# A minibinder against an HTH gntR-type domain-containing protein

The target is a bacterial HTH gntR-type domain-containing protein.

Target sequence: MAWTLDSDRPIFLQIVERIQTDIVSGRYQPGDKLPSVRDLAAEASVNPNTMQKAFAELERTGLVYSRRTSGRFITEDCHMIEQLKTSLATKKMEEFLAQMRQLGFQNDEILSLMNQTMKGEKQ

Starting binder sequence: SPGFSIEKPEEGELIVYLKELTEKTFEEIIKTIDEEAKKAGRELKVTVIVDKGLDRRAAWNFAYKLARVSIQRKINARISIRFEQ

Backbone model:
Amino acid sequence: MAWTLDSDRPIFLQIVERIQTDIVSGRYQPGDKLPSVRDLAAEASVNPNTMQKAFAELERTGLVYSRRTSGRFITEDCHMIEQLKTSLATKKMEEFLAQMRQLGFQNDEILSLMNQTMKGEKQ
Amino acid sequence: SPGFSIEKPEEGELIVYLKELTEKTFEEIIKTIDEEAKKAGRELKVTVIVDKGLDRRAAWNFAYKLARVSIQRKINARISIRFEQ
């Protein structure tokens, strides 16, 4: 399965974001073994060094851990996963609000538009 | 019979053997975690061990919700999940 990567942004950050989303959504479950750096780099059509950089970042943040001789695994820490979900949602909300304010919308207008959009989704 | 059992191998540690994914079991587990965290006087390390007969994704969602509720209620615990075999 090929990944869709945007050449306008650092590739390793998009890899990190994809794996973070997979963890939060449950596509990777706690304790699951990740594919090797080499295998995942081939799947994503990226340089193995770039994939290694993304894995290093995931390990630094504690979302992925290494077992000697066994590979790399998704954290079993449910608090860390919950905190990740909240952090990802907050970042997207901040980006959305910044864009709406740049277009000149005030808070009440933003809330009204969000409410209407959410009502349309329930139809 | 209860939807879970517990083991306290050391002070500040709690093992929860999860057997059912019902709302009743959820509320009893969160209450137990809260009580044990208060007794510990420090961050309680909770390991939820999922019974082999339970659906893995449903059990994962159950444990994830335990962590979310513990954060919301400011329970001084850190919850990890393990699946039997």

All structures and changes in binding described here are computational predictions, not measurements.

## The binder helix facing target residues C78 to E82

The first candidate carries A67→L. In the binder's second helix, A67 rests its methyl group against the target's C78 and H79. Introducing A67→L sharply lowers the predicted affinity, and the starting sequence remains the working design. The variant cannot be placed reliably on the target, so its contacts are unknown. The likely explanation is that the helix lies too close to the target here to admit a leucine.

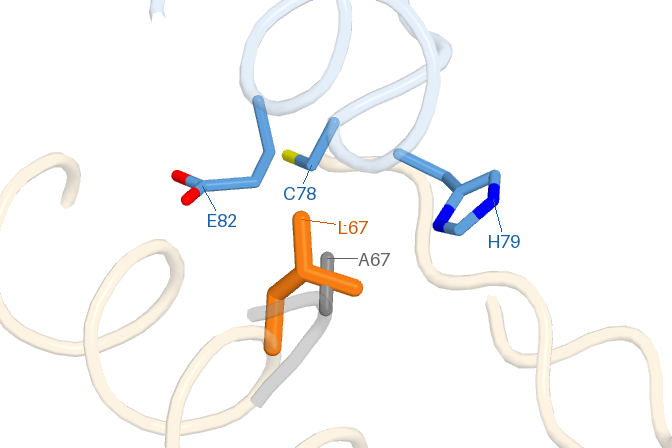
Binder substitution A67→L, with the old side chain in gray, the new one in orange and target residues C78, H79 and E82 in blue. The close-ups each come from a single predicted structure, whose polar contacts are dashed; the text follows the consensus of the predictions, so the two can differ.

The next candidate, A67→F, replaces the same methyl group beside target C78 and H79 with an aromatic ring. For this variant, the computed strength of binding shrinks greatly, and alanine stays. Again no dependable arrangement of the complex emerges. A flat ring appears to fit no better than a branched chain, which points to size as the difficulty.

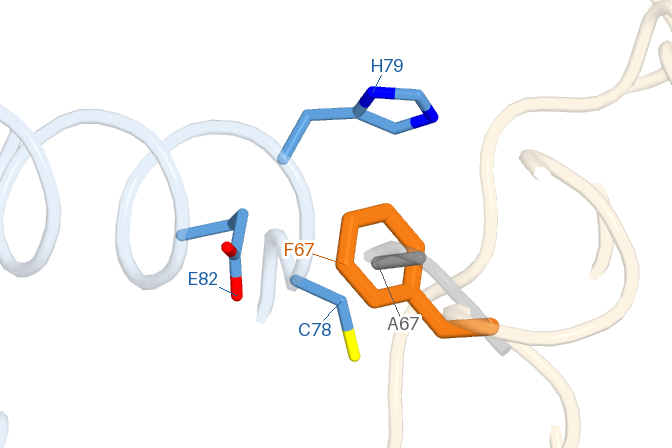
Binder substitution A67→F beside target residues C78, H79 and E82.

One helical turn away, Y64→L replaces a binder tyrosine that leans on the target's I81 and E82. The predicted effect on affinity is beneficial, and L64 enters the working design. Leucine keeps both contacts and also reaches target C78, while binder R57 loses its hydrogen bond to the backbone of target G26. A compact aliphatic side chain probably suits the nonpolar patch of target C78 and I81 better than a long ring with a polar tip.

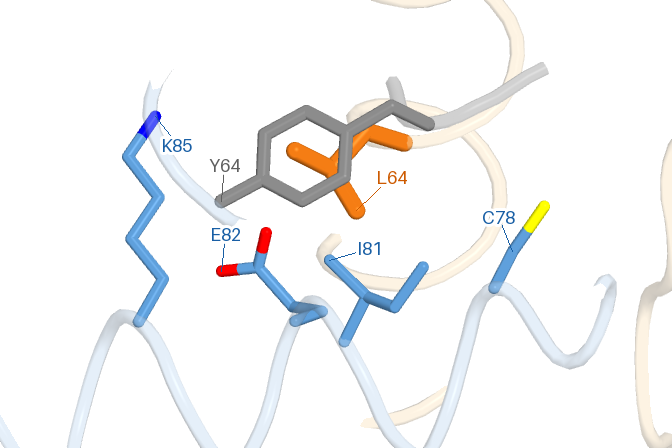
Binder substitution Y64→L with target residues C78, I81, E82 and K85.

## The binder's strands and the rim of the interface

T47→V exchanges a hydroxyl for a methyl group in the binder's third strand, where threonine has no lasting contact with the target. In essence, the substitution pushes predicted binding neither up nor down, and it is not retained. Valine also stays clear of the target. Elsewhere, binder R57 regains its hydrogen bond to target G26 and binder I81 touches target E76, without evident benefit.

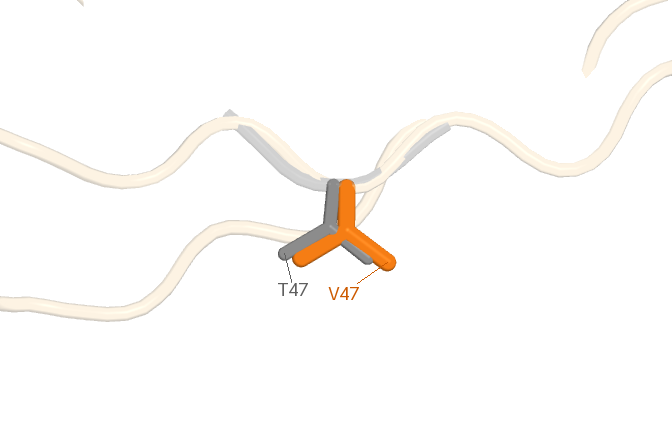
Binder substitution T47→V, with no target residue near enough to be drawn.

I79→V shortens a side chain in the binder's fourth strand. I79 lies against target C78 and H79, and its backbone forms hydrogen bonds with both. In terms of modelled binding, the variant is essentially unchanged, and the working design keeps isoleucine. Valine reproduces all these contacts. Both residues are β-branched and well suited to a strand, so the extra carbon of isoleucine seems dispensable.

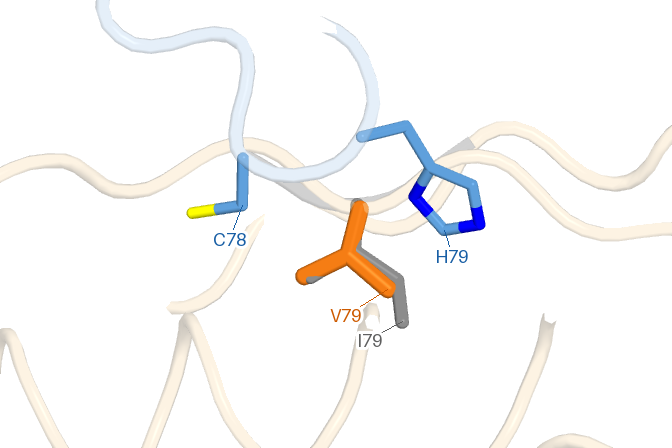
Binder substitution I79→V next to target residues C78 and H79.

On the binder helix, R68→A removes an arginine that touches target E82 but also sits near the positive charge of target K85. Put simply, the binder is expected to hold the target about as before, and R68 stays. Alanine still touches E82. Relief from repulsion by K85 may offset lost attraction to E82, or neither may matter much.

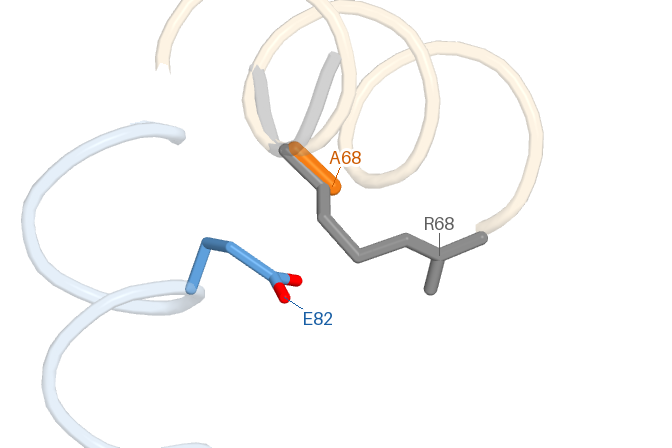
Binder substitution R68→A opposite target residue E82.

R57→Y alters the early part of that helix, where arginine in the working design donates a hydrogen bond to the backbone of target S25. Introducing R57→Y leaves the predicted affinity about where it was, and the substitution is set aside. Tyrosine only grazes target S25, G26 and Q29. The hydrogen bond is apparently worth little, as is common where water competes for the same groups.

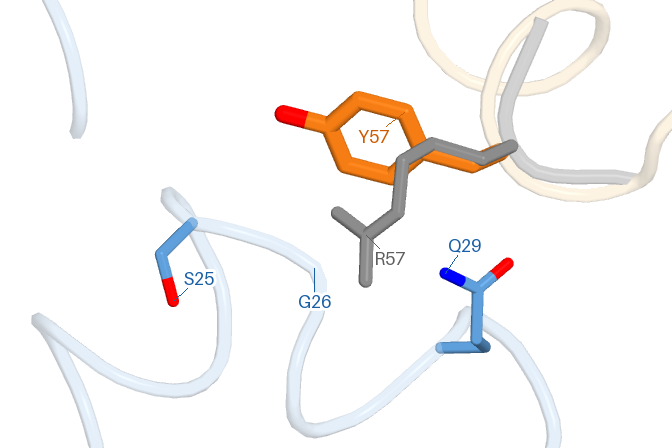
Binder substitution R57→Y near target residues S25, G26 and Q29.

G53→S adds a small polar side chain at a binder loop position that makes no persistent contact with the target. For this variant, the computed strength of binding persists, and glycine is kept. Serine finds no partner on the target either. Binder R57 now rests on target G26 and bonds to its backbone, another sign that this contact can come and go with little consequence.

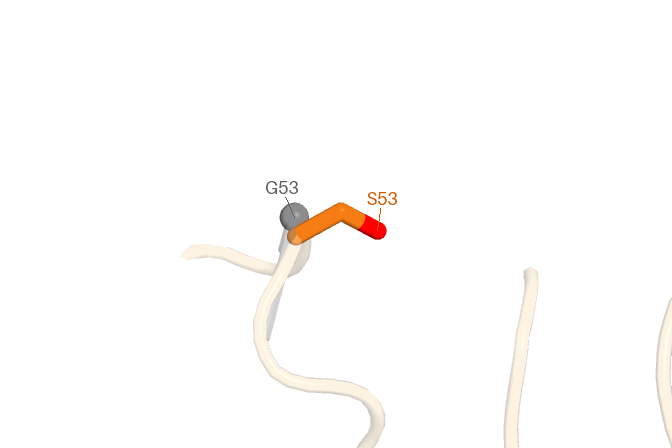
Binder substitution G53→S, with no target residue close enough to show.

## The binder strand along target residues E76 to H79

R78→M replaces a binder arginine that lies across target D77 and H79 and forms a salt bridge with D77. The predicted effect on affinity is severely detrimental, so arginine remains. No trustworthy bound structure is obtained. Methionine offers a long, flexible chain but no charge, which suggests that pairing with the aspartate is an important part of what arginine supplies.

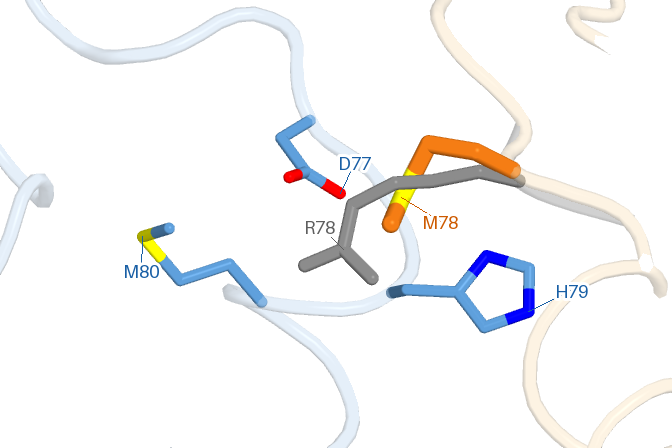
Binder substitution R78→M with target residues D77, H79 and M80.

Further along the strand comes I81→T. Binder I81 nestles against target P30 and C78, and its backbone is hydrogen-bonded to that of target E76. The substitution pushes computed binding downward and is not adopted. Threonine preserves the backbone bond but loses the packing against both P30 and C78. Although β-branched like isoleucine, it is probably too small and polar to cover this patch.

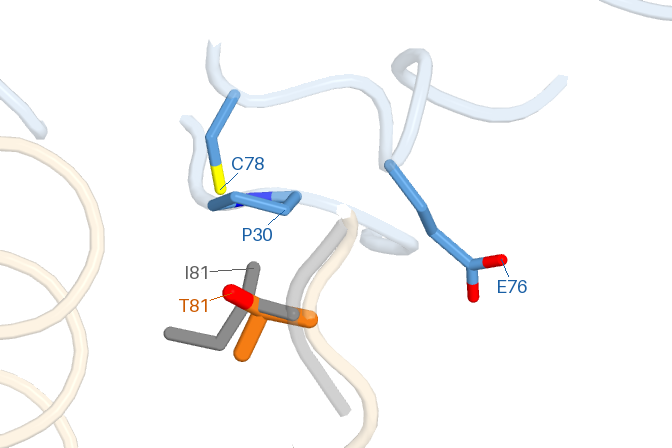
Binder substitution I81→T among target residues P30, E76 and C78.

I81→K puts a long, charged side chain in place of the same binder isoleucine at target P30 and C78. In modelled binding, this variant is greatly impaired, and isoleucine is retained. Its position on the target is too uncertain for contacts to be assigned. A plausible cause is the cost of drawing a charged amine out of water onto a largely nonpolar surface.

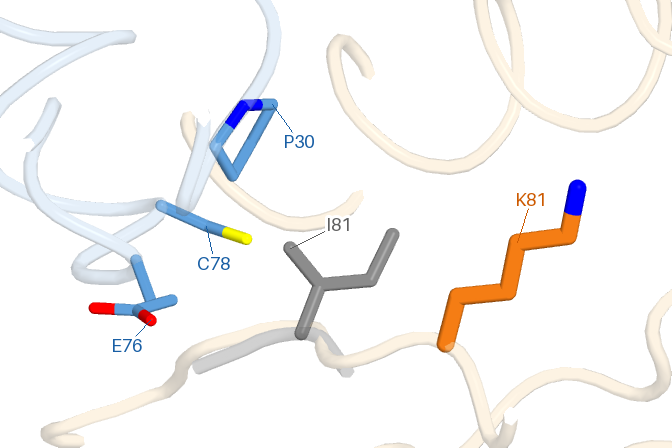
Binder substitution I81→K laid onto the earlier design's pose, with target residues P30, E76 and C78.

I79→F brings an aromatic ring to the binder position where isoleucine both touches and hydrogen-bonds to target C78 and H79. Put simply, the binder is predicted to stick far less tightly, and the working design stays as it is. Phenylalanine still touches both residues and keeps the backbone bond to C78, but the bond to H79 disappears. Since valine is tolerated, the bulkier ring may disturb the fit of the strand, though the contacts alone hardly explain so large a loss.

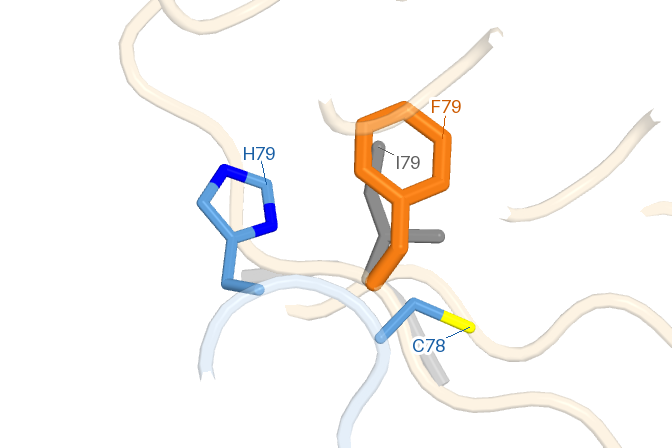
Binder substitution I79→F beside target residues C78 and H79.

## The contact face of the binder helix

A67→P places proline where the binder's alanine meets target C78 and H79. Introducing it lowers the predicted affinity steeply, and alanine is kept. The modelling gives no credible placement of the binder. Proline adds bulk at a site that already appears cramped, and because it lacks an amide hydrogen it may also distort the helix.

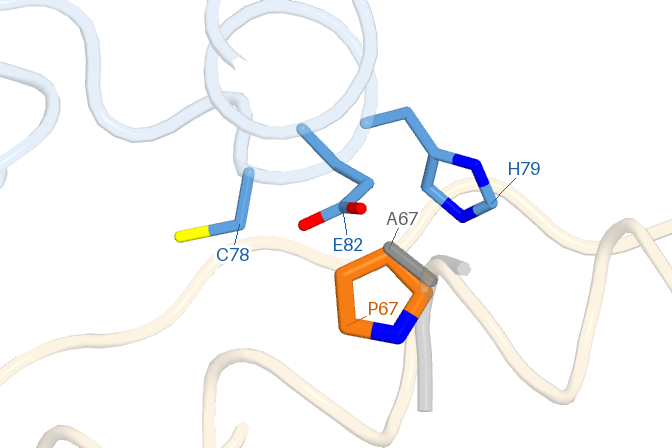
Binder substitution A67→P facing target residues C78, H79 and E82.

A turn further on, I71→A trims a binder side chain that rests on target H79. For this variant, the expected strength of binding holds roughly steady, and I71 stays. Alanine makes no stable contact with the target, and binder R68 is no longer close to target K85. The isoleucine contact seems peripheral, although reduced charge repulsion could mask a small loss.

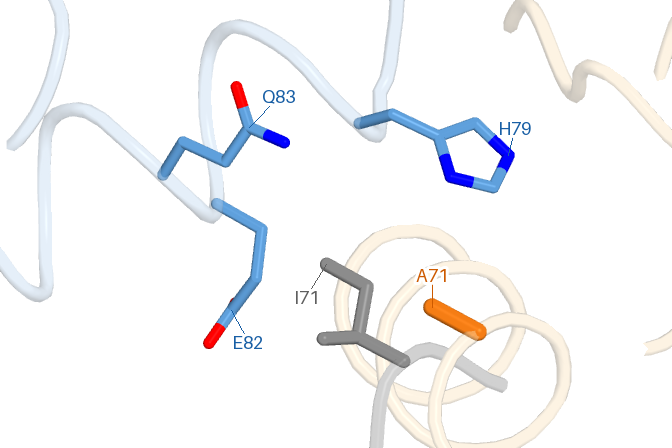
Binder substitution I71→A with target residues H79, E82 and Q83.

L64→I moves the branch point of the binder side chain that covers target C78, I81 and E82. No appreciable effect on affinity is expected, and leucine remains. Isoleucine touches the same residues, while binder S70 gains a hydrogen bond to target H79 and binder R57 settles against target G26. The site appears to favor a medium-sized aliphatic residue without demanding an exact shape.

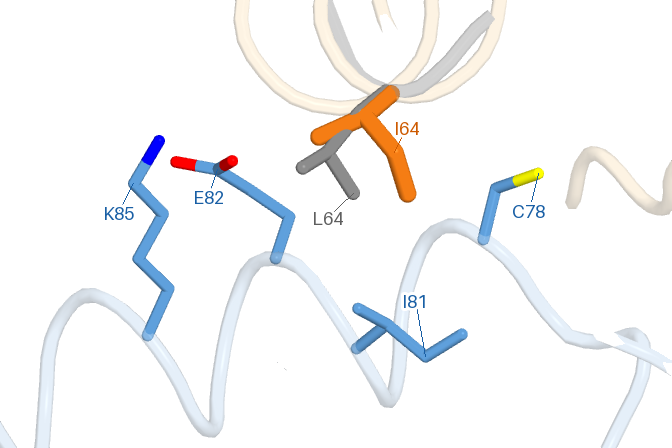
Binder substitution L64→I near target residues C78, I81, E82 and K85.

W60→A strips the indole ring from a binder residue that presses against target P30 and I81. The substitution pushes predicted binding strongly upward, and A60 joins L64 in the working design. Alanine sits against target Q29 and P30. Binder N61 gains a hydrogen bond to target Q29, and binder R57 touches Q29 and bonds to the backbone of target G26, although binder I79 loses its packing against target C78. The tryptophan may have acted as a wedge, whose removal lets the helix settle against this target loop.

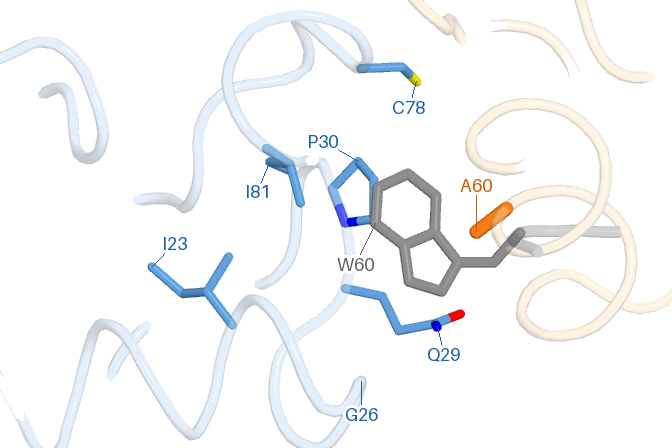
Binder substitution W60→A with target residues I23, G26, Q29, P30, C78 and I81.

## Strand and helix around target C78

I81→K is now made in the design containing A60, where binder I81 touches target P30, E76 and C78. In computed binding, the variant is impaired, and isoleucine stays. Lysine keeps the backbone bond to E76, lies along P30 and C78, and donates a hydrogen bond to the backbone of P30, while binder A60 loses contact with that proline. The penalty is milder than with W60 present, perhaps because lysine has more room, but the new bond apparently does not repay the cost of placing a charge here.

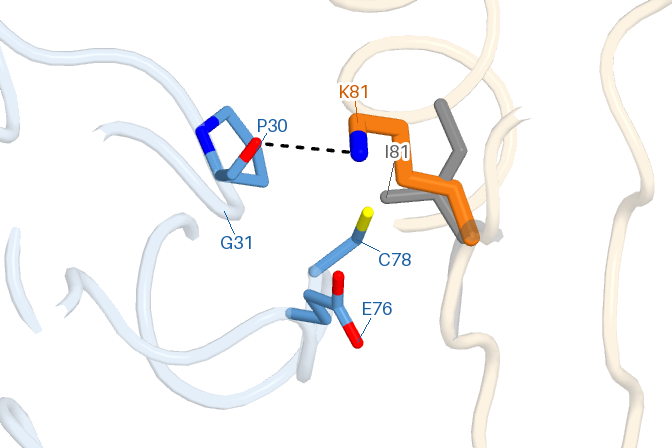
Binder substitution I81→K among target residues P30, G31, E76 and C78.

A67→L is likewise made alongside A60, replacing the binder alanine that still meets target C78 and H79. Put simply, the binder is predicted to hold the target far more weakly, and the substitution is dropped. As before, no reliable complex is found. The smaller residues at binder positions 60 and 64 do not seem to create room at position 67.

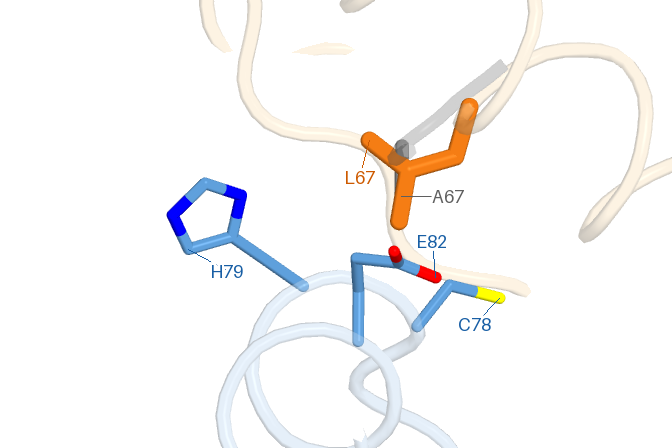
Binder substitution A67→L next to target residues C78, H79 and E82.

## The interface as a whole

The best design carries Y64→L and W60→A. Its interface is modelled with confidence, and it is predicted to bind far better than the starting design.

Final binder sequence: SPGFSIEKPEEGELIVYLKELTEKTFEEIIKTIDEEAKKAGRELKVTVIVDKGLDRRAAANFALKLARVSIQRKINARISIRFEQ

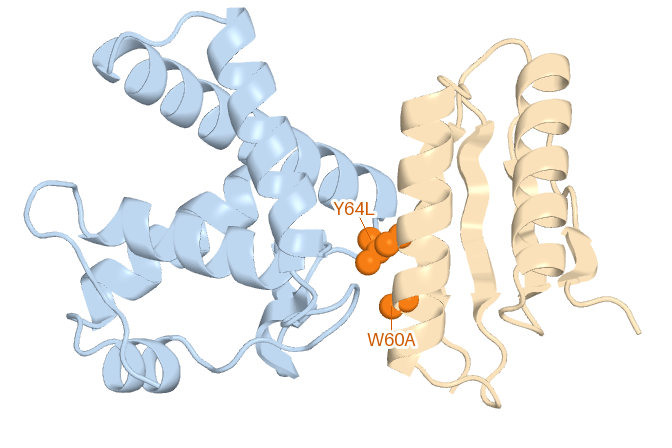
The whole final complex, with the target in pale blue, the binder in pale orange and the side chains changed by W60→A and Y64→L as orange spheres.

The predictions favor a binder that lays a strand along target residues E76 to H79, held by backbone hydrogen bonds from binder positions 77, 79 and 81. On this strand, position 78 favors arginine, which pairs with target D77, over neutral methionine. Position 79 accepts isoleucine or valine but not phenylalanine. Position 81 favors nonpolar isoleucine against target P30 and C78, and threonine or lysine does worse even when the backbone bond survives.

On the binder helix, the predictions favor modest side chains: alanine at 60 against target Q29 and P30, leucine or isoleucine at 64 against target C78 and I81, and alanine at 67 against target C78 and H79. Binder positions 57, 68 and 71 tolerate the substitutions tried, as do 47 and 53 away from the interface, but none of these brings a gain. The features to avoid are large aromatic residues at binder positions 60, 64 and 79, added bulk or proline at 67, loss of the positive charge at 78, and a polar or charged side chain at 81.